# Reading a minibinder's interface with a DUF4145 protein

The surface this binder covers on its target, a DUF4145 domain-containing protein, is built from helices and their adjoining loops. Leucines and alanines lie there among charged and polar side chains, and the 70-residue minibinder lays its strands across them. Both the structures and the effects on binding described here come from computation, not measurement.

Target sequence: MDWLPEKSKWKEYEDVPTDIASAASEAYACFSINANRAAVLLARTTVEAIAKDKGVSSGNLKAKIDTMAEQNIITDQLKDEAHEIRFLGNDMAHGDLGTPVVESDASDILGFLDTLLDYVYQQPIAIQKRRELRQQRKARVE

Starting binder sequence: EKYLYAELSYSIEDDDGNKSYLLRVYASPKDKEPLFYATIHELPSGEYYLFIGDKYKEIDSKEADKLIKR

Computed backbone of the complex, before any changes:
Amino acid sequence: MDWLPEKSKWKEYEDVPTDIASAASEAYACFSINANRAAVLLARTTVEAIAKDKGVSSGNLKAKIDTMAEQNIITDQLKDEAHEIRFLGNDMAHGDLGTPVVESDASDILGFLDTLLDYVYQQPIAIQKRRELRQQRKARVE
Amino acid sequence: EKYLYAELSYSIEDDDGNKSYLLRVYASPKDKEPLFYATIHELPSGEYYLFIGDKYKEIDSKEADKLIKR
């Protein structure tokens, strides 16, 4: 009765494969209740899942990210953003356990994850929907 | 009701042998939403640390194995 616990908030990811979208949604749910370590772990897991979905399954996460860029699955800018997710996860795992994962770092990482999912999954679908709309309007020219 | 129920969600190993385990913690196995999240960090040297929020404590391998394996 002295306080109410915060409820988690989920983010929906349209046009992203179900298992990948679920991991990303849970990362935001963790972040919304200040479980920043969990959020970063899920962001890394999501990047691994993207690589697997795109047929990039060999090597460590560094190699998988680099391969996705080499194969033009992601841009060089997105490669850098994915590596920031990897670096924060490494700092979390290797570094001073007493140093908390700060909110702004987790927020930045989730923003990079959103950009990655948008480029790889959502924008291709958005472009196709736009093309369909344009063709529909041509058919109704008056 | 006297026990919390933990479910292993994800695990990952980095290049240096550090492992992290994400646990969903529930009040009841029937609940659809966890009460909170915990992580276990396993060092390459074999030590285990349990994190809940920003707080952590060392746990022994028997406790860690119970939480991770089931």

Each variant makes one substitution in the best design so far and is compared with it. At first, that is the starting binder.

## The loop beside target N60

Problem: Can you tell me whether D15Y, in a binder loop, makes for a weaker binder?

Solution: Yes, it is predicted to be weaker. The aspartate rests against target N60, whereas the tyrosine variant cannot be placed reliably on the target, so its contacts are unknown.

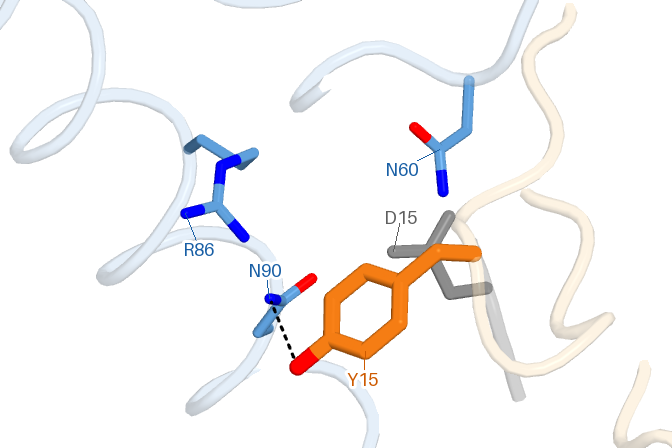
D15Y near target N60, R86 and N90, with the old side chain in gray, the new one in orange and target residues in blue. In every panel, a dashed line is a polar contact in that particular model; the description keeps to bonds found in a majority of the models.

Problem: What does D15V do to binding?

Solution: It weakens predicted binding. Again, no dependable arrangement of the complex emerges. Valine is much smaller than tyrosine, so bulk alone is unlikely to explain both results.

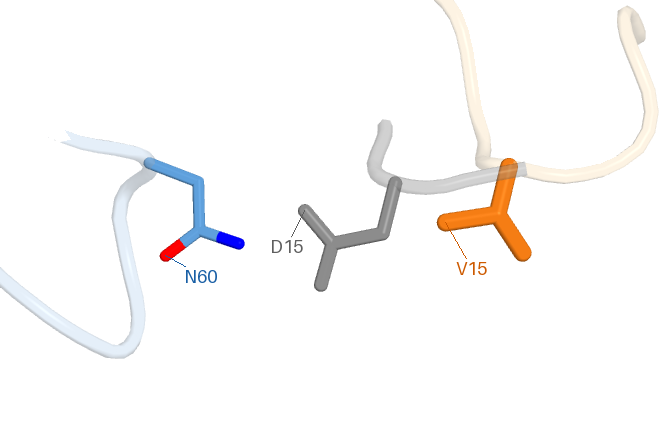
D15V beside target N60.

Problem: Does D15H reduce binding to the target?

Solution: Yes, it is expected to. Histidine is polar, yet it too leaves the binder's placement uncertain. All three replacements remove a negative charge, which suggests that the short acidic side chain matters, although its contact with target N60 does not show why. D15 stays.

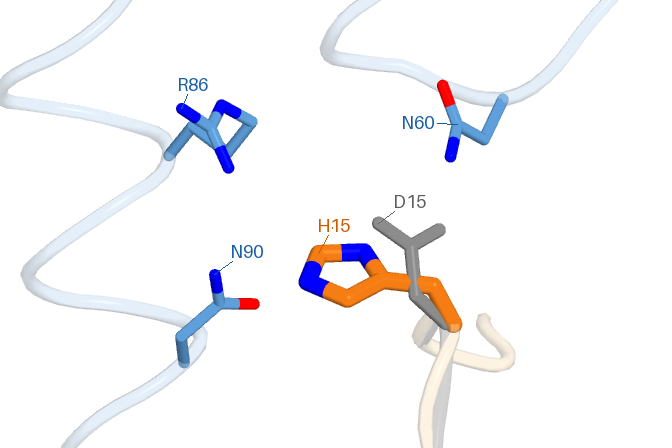
D15H laid onto the earlier design's pose, with target N60, R86 and N90.

## The edge facing target A93 and L97

Problem: Would you expect F51V, on the binder's fourth strand, to give a weaker binder?

Solution: Not weaker, just equivalent in the prediction. Phenylalanine lies against target R37 and L97, while the shorter valine reaches only L97. A few contacts elsewhere also disappear, and binder Y37 picks up target A38. The ring seems dispensable, but with no gain from replacing it, F51 stays.

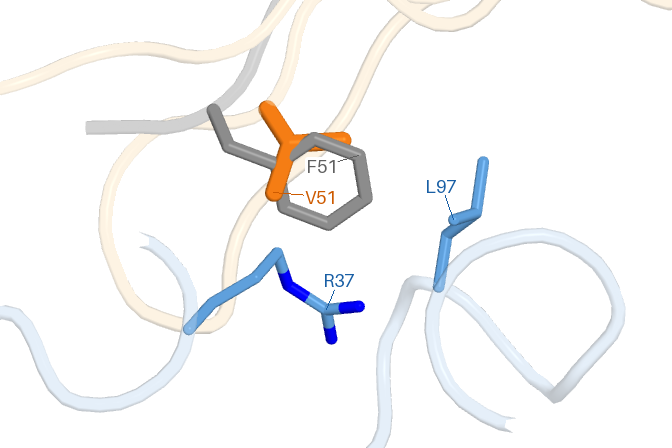
F51V with target R37 and L97.

Problem: What does H41Q, on the binder's third strand, do to binding?

Solution: Nothing notable; modelled binding holds steady. Glutamine keeps histidine's contact with target A93 and adds a hydrogen bond to target R37. Binder T39 also meets R37, while binder I12 loses target L41. A new hydrogen bond need not bring a net benefit, and H41 is retained.

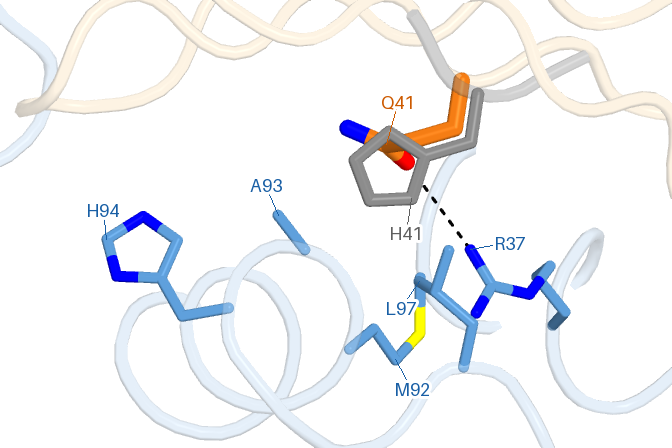
H41Q among target R37, M92, A93, H94 and L97.

Problem: Does Y56N, on the binder's fifth strand, reduce binding?

Solution: No, predicted binding holds. Tyrosine covers target L97 and G98, whereas asparagine only grazes L97. New contacts from binder Y37, T39 and H41 to target A38, R37 and M92, respectively, may compensate. The substitution is not carried forward.

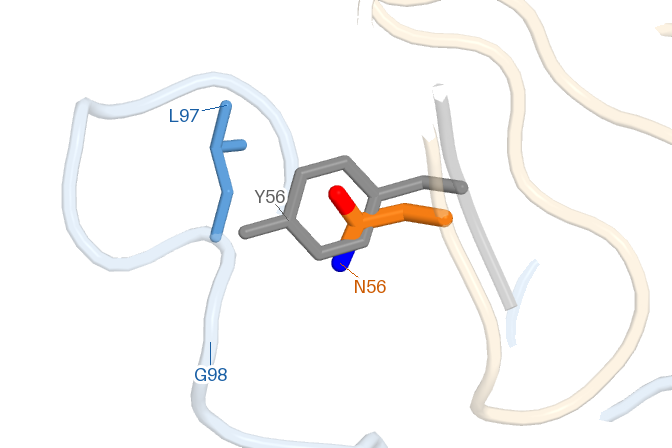
Y56N beside target L97 and G98.

Problem: Might Y56F make this a weaker binder?

Solution: No, it is computed to be about equivalent. Phenylalanine covers target L97 and G98 just as tyrosine does, so the hydroxyl appears to add little. The starting binder remains the best design so far.

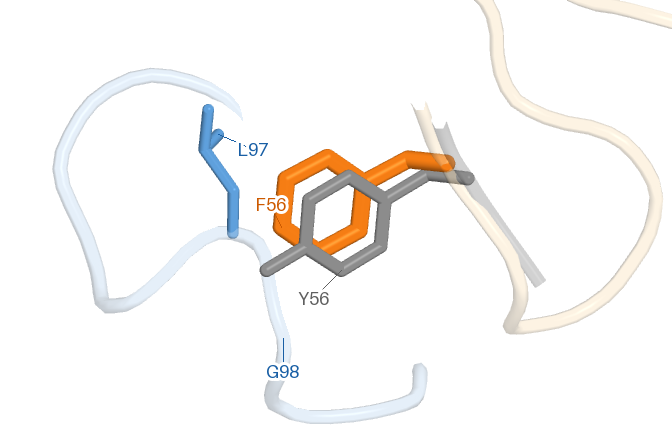
Y56F beside target L97 and G98.

## The second and third strands across the target's helices

Problem: What does Y37K, on the binder's third strand, do to binding?

Solution: It weakens predicted binding. Tyrosine hydrogen-bonds to target E26 and lies against E26, C30 and I33. Lysine could in principle pair with the glutamate, but this variant has no trustworthy docked arrangement. A flexible, charged chain is probably a poor stand-in for a ring tipped with a hydroxyl, and Y37 stays.

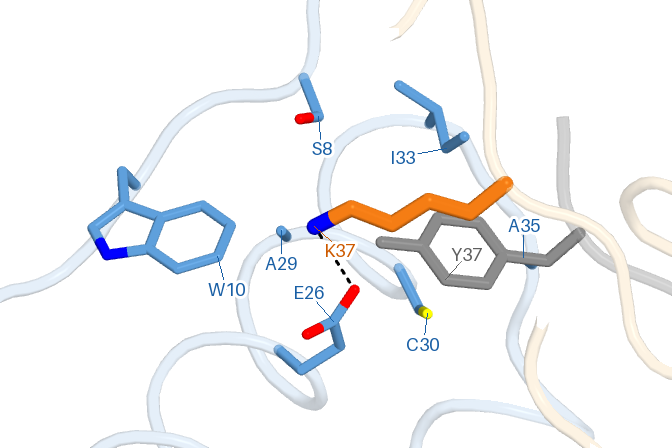
Y37K with target residues including E26, C30 and I33.

Problem: Does Y21M, on the binder's second strand, reduce binding?

Solution: No, computed binding holds. Tyrosine and methionine both merely brush target L41, which suggests that this position contributes little to the interface. Binder Y37, T39 and H41 gain some packing without changing the outcome, and Y21 is retained.

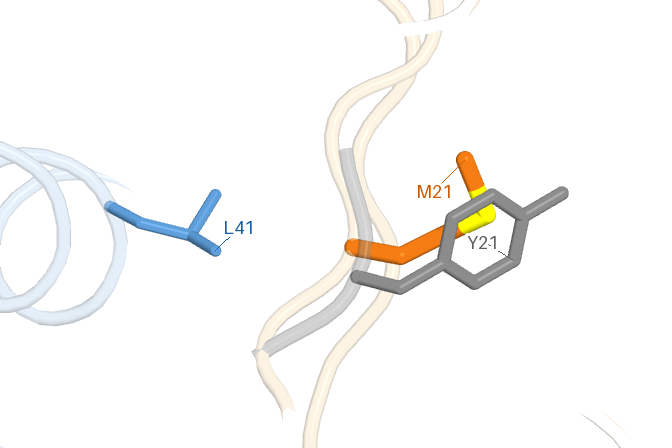
Y21M near target L41.

Problem: Can you tell me whether T39L, on the binder's third strand, gives a weaker binder?

Solution: Not weaker; it is predicted to be stronger, in fact. Threonine touches target A38, while leucine reaches target R37 and L41. A longer nonpolar side chain plausibly suits L41 and the hydrocarbon stem of R37. Binder Y10 also gains target E26, although some packing on target L41, R44 and T45 is lost elsewhere. This variant becomes the best design so far.

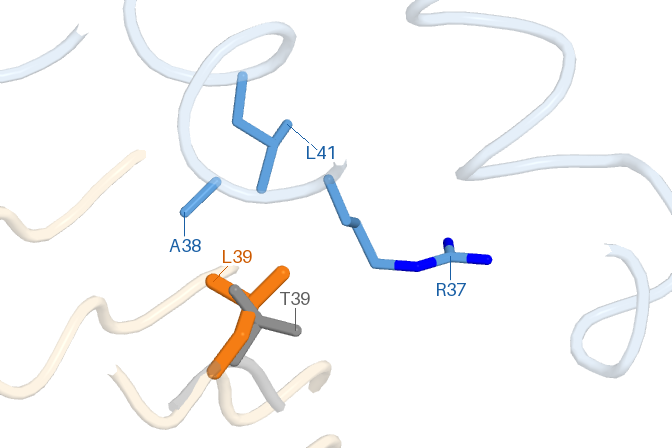
T39L with target R37, A38 and L41.

Problem: What does N18I, on the binder's second strand, do to binding?

Solution: Nothing notable, according to the prediction. In the best design so far, asparagine only skims target A93 and H94, and isoleucine settles against both. Other contacts form too, but binder Y10 loses target E26 and binder L39 loses target L41. The gains and losses may cancel, and N18 stays.

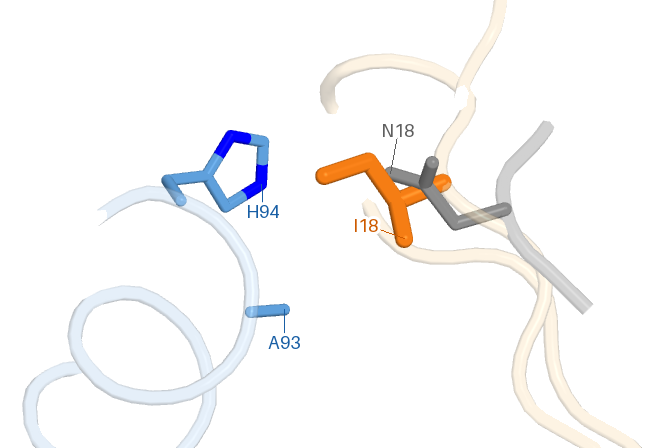
N18I beside target A93 and H94.

Problem: Does L22I, farther along the same strand, reduce binding?

Solution: No, it increases predicted binding. Leucine at this stage contacts target C30 and L42, while isoleucine contacts A38 and L42. Elsewhere, binder D14 gains a salt bridge with target R44, and binder E33 and H41 gain hydrogen bonds to target S8 and the M92 backbone, respectively. Isoleucine branches close to the backbone, a shape that suits strands and may seat the binder better. L22I is carried forward with T39L.

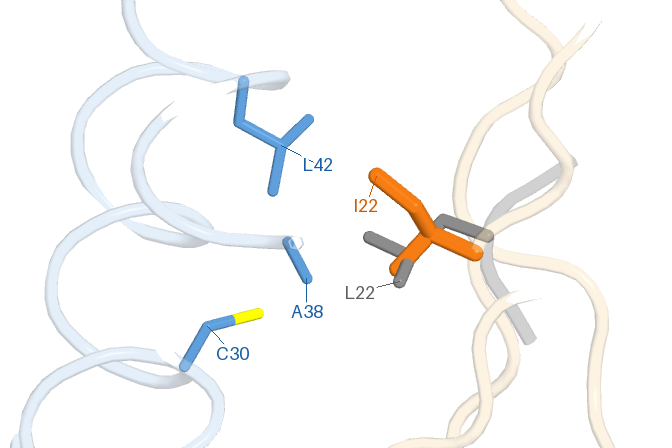
L22I with target C30, A38 and L42.

## The rim and the helical face

Problem: Would D54F, in a binder loop, make for a weaker binder?

Solution: Yes, a weaker one in the prediction. Aspartate touches target P100, but phenylalanine finds no lasting partner. The salt bridge from binder D14 to target R44 disappears, as does the hydrogen bond from binder D15 to the target's L61 backbone. These losses hint at a wider shift in how the binder sits, and D54 stays.

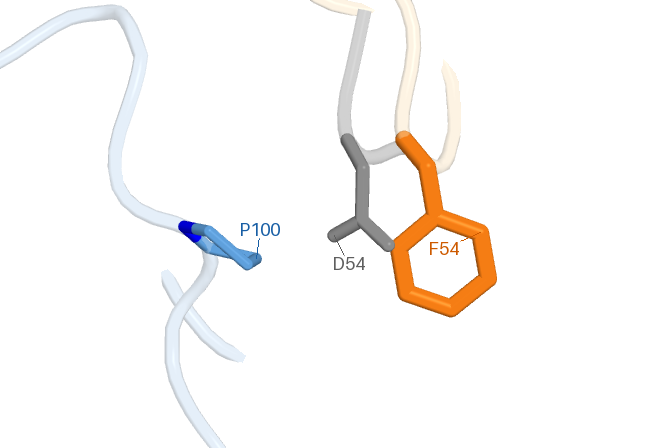
D54F near target P100.

Problem: What does D14L, on the binder's first strand, do to binding?

Solution: It weakens modelled binding. Aspartate forms a salt bridge with target R44 and a hydrogen bond to target H94. Leucine trades these for packing on target L41, R44 and A93. Binder D15 takes over the salt bridge but leaves target N60. Nonpolar contact apparently does not repay the disturbance to this polar network, so D14 is retained.

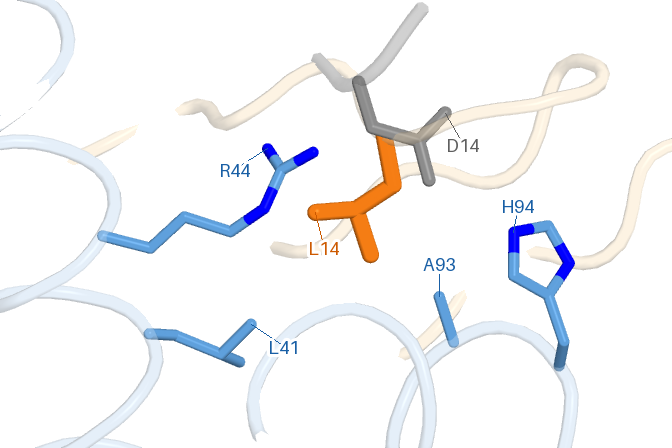
D14L among target L41, R44, A93 and H94.

Problem: Does Y37M, back on the binder's third strand, reduce binding?

Solution: Yes, and the predicted loss is large. Methionine still lies against target E26, C30 and I33, but gives up the hydrogen bond to E26 and the contact with target A35. Binder D15 and E33 also lose hydrogen bonds. Together with the lysine result, this suggests that the site favors tyrosine's combination of ring and hydroxyl. Y37 stays.

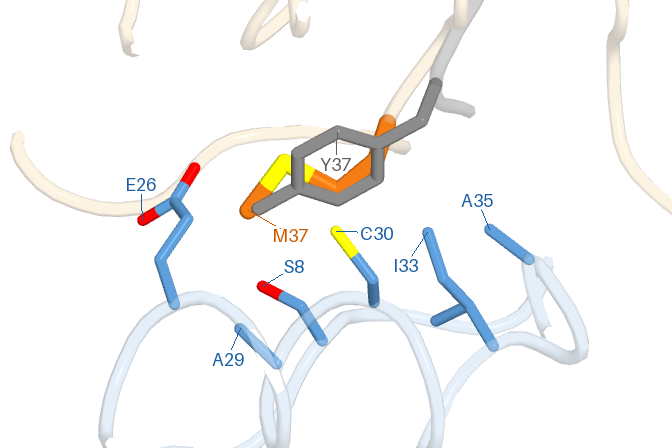
Y37M with target S8, E26, A29, C30, I33 and A35.

Problem: Might E33T, in a binder loop, give a weaker binder?

Solution: Not weaker, just equivalent as computed. Glutamate hydrogen-bonds to target S8, whereas threonine simply rests against it, and binder Y37 gains target A29. That hydrogen bond may be worth little, since water can compete for such polar groups. The substitution is not carried forward.

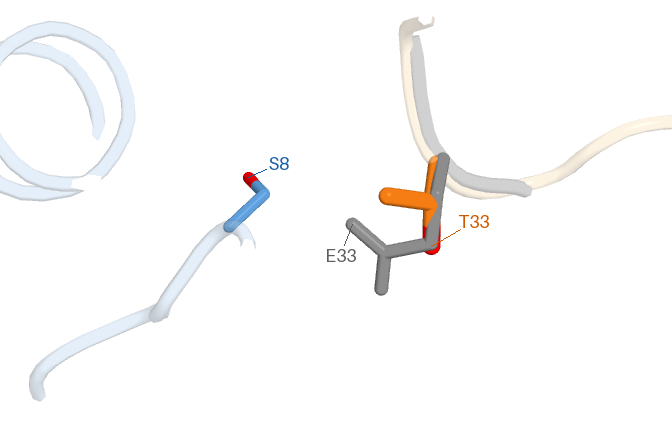
E33T beside target S8.

Problem: What does S20Y, on the binder's second strand, do to binding?

Solution: It strengthens predicted binding. Serine scarcely reaches target L41, while tyrosine presses against it, probably covering nonpolar surface that the small side chain leaves open. Binder D16 also gains packing on target H94, though binder H41 loses its hydrogen bond to the target's M92 backbone. S20Y is kept.

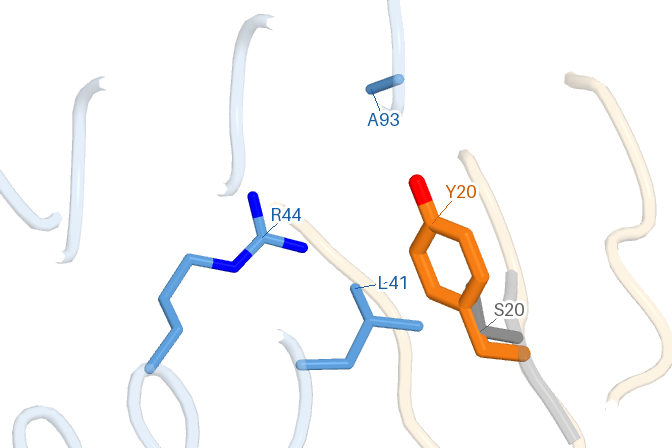
S20Y with target L41, R44 and A93.

## The whole interface

The best design overall combines S20Y, L22I and T39L. Its interface is modelled with confidence, and it is predicted to bind far better than the starting binder.

Final binder sequence: EKYLYAELSYSIEDDDGNKYYILRVYASPKDKEPLFYALIHELPSGEYYLFIGDKYKEIDSKEADKLIKR

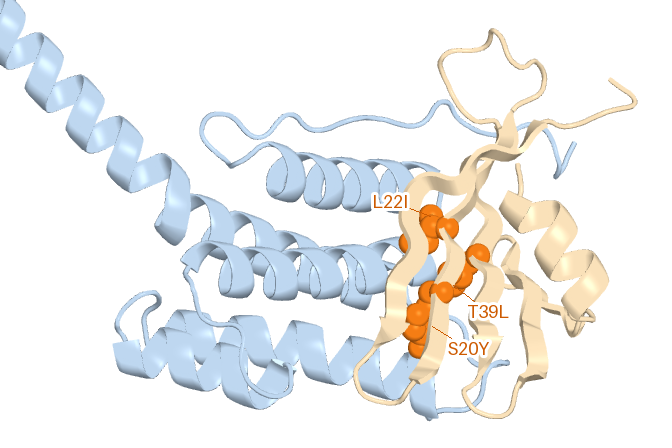
The final complex, with the target in pale blue, the binder in pale orange and the side chains changed by S20Y, L22I and T39L as orange spheres.

What, then, does this target want from a binder? The predictions favor well-fitted nonpolar contact along the helix bearing target R37, A38, L41 and L42. The binder supplies it with an aromatic ring at position 20, a β-branched isoleucine at 22 and a leucine at 39.

Around that patch, they favor specific polar partners. Binder Y37 offers a ring to target C30 and I33 and a hydroxyl to target E26, which also pairs with binder R24. Aspartate is favored at binder position 14, opposite target R44, at 15, beside target N60 and the L61 backbone, and at 54, beside target P100. Binder positions 18, 21, 33, 41, 51 and 56 tolerate the substitutions tried without a clear gain.

The predictions argue against exchanging binder Y37 for a flexible chain, and against replacing those aspartates with nonpolar or aromatic residues. Added hydrophobic bulk is favored where it meets target L41 without displacing a charged partner.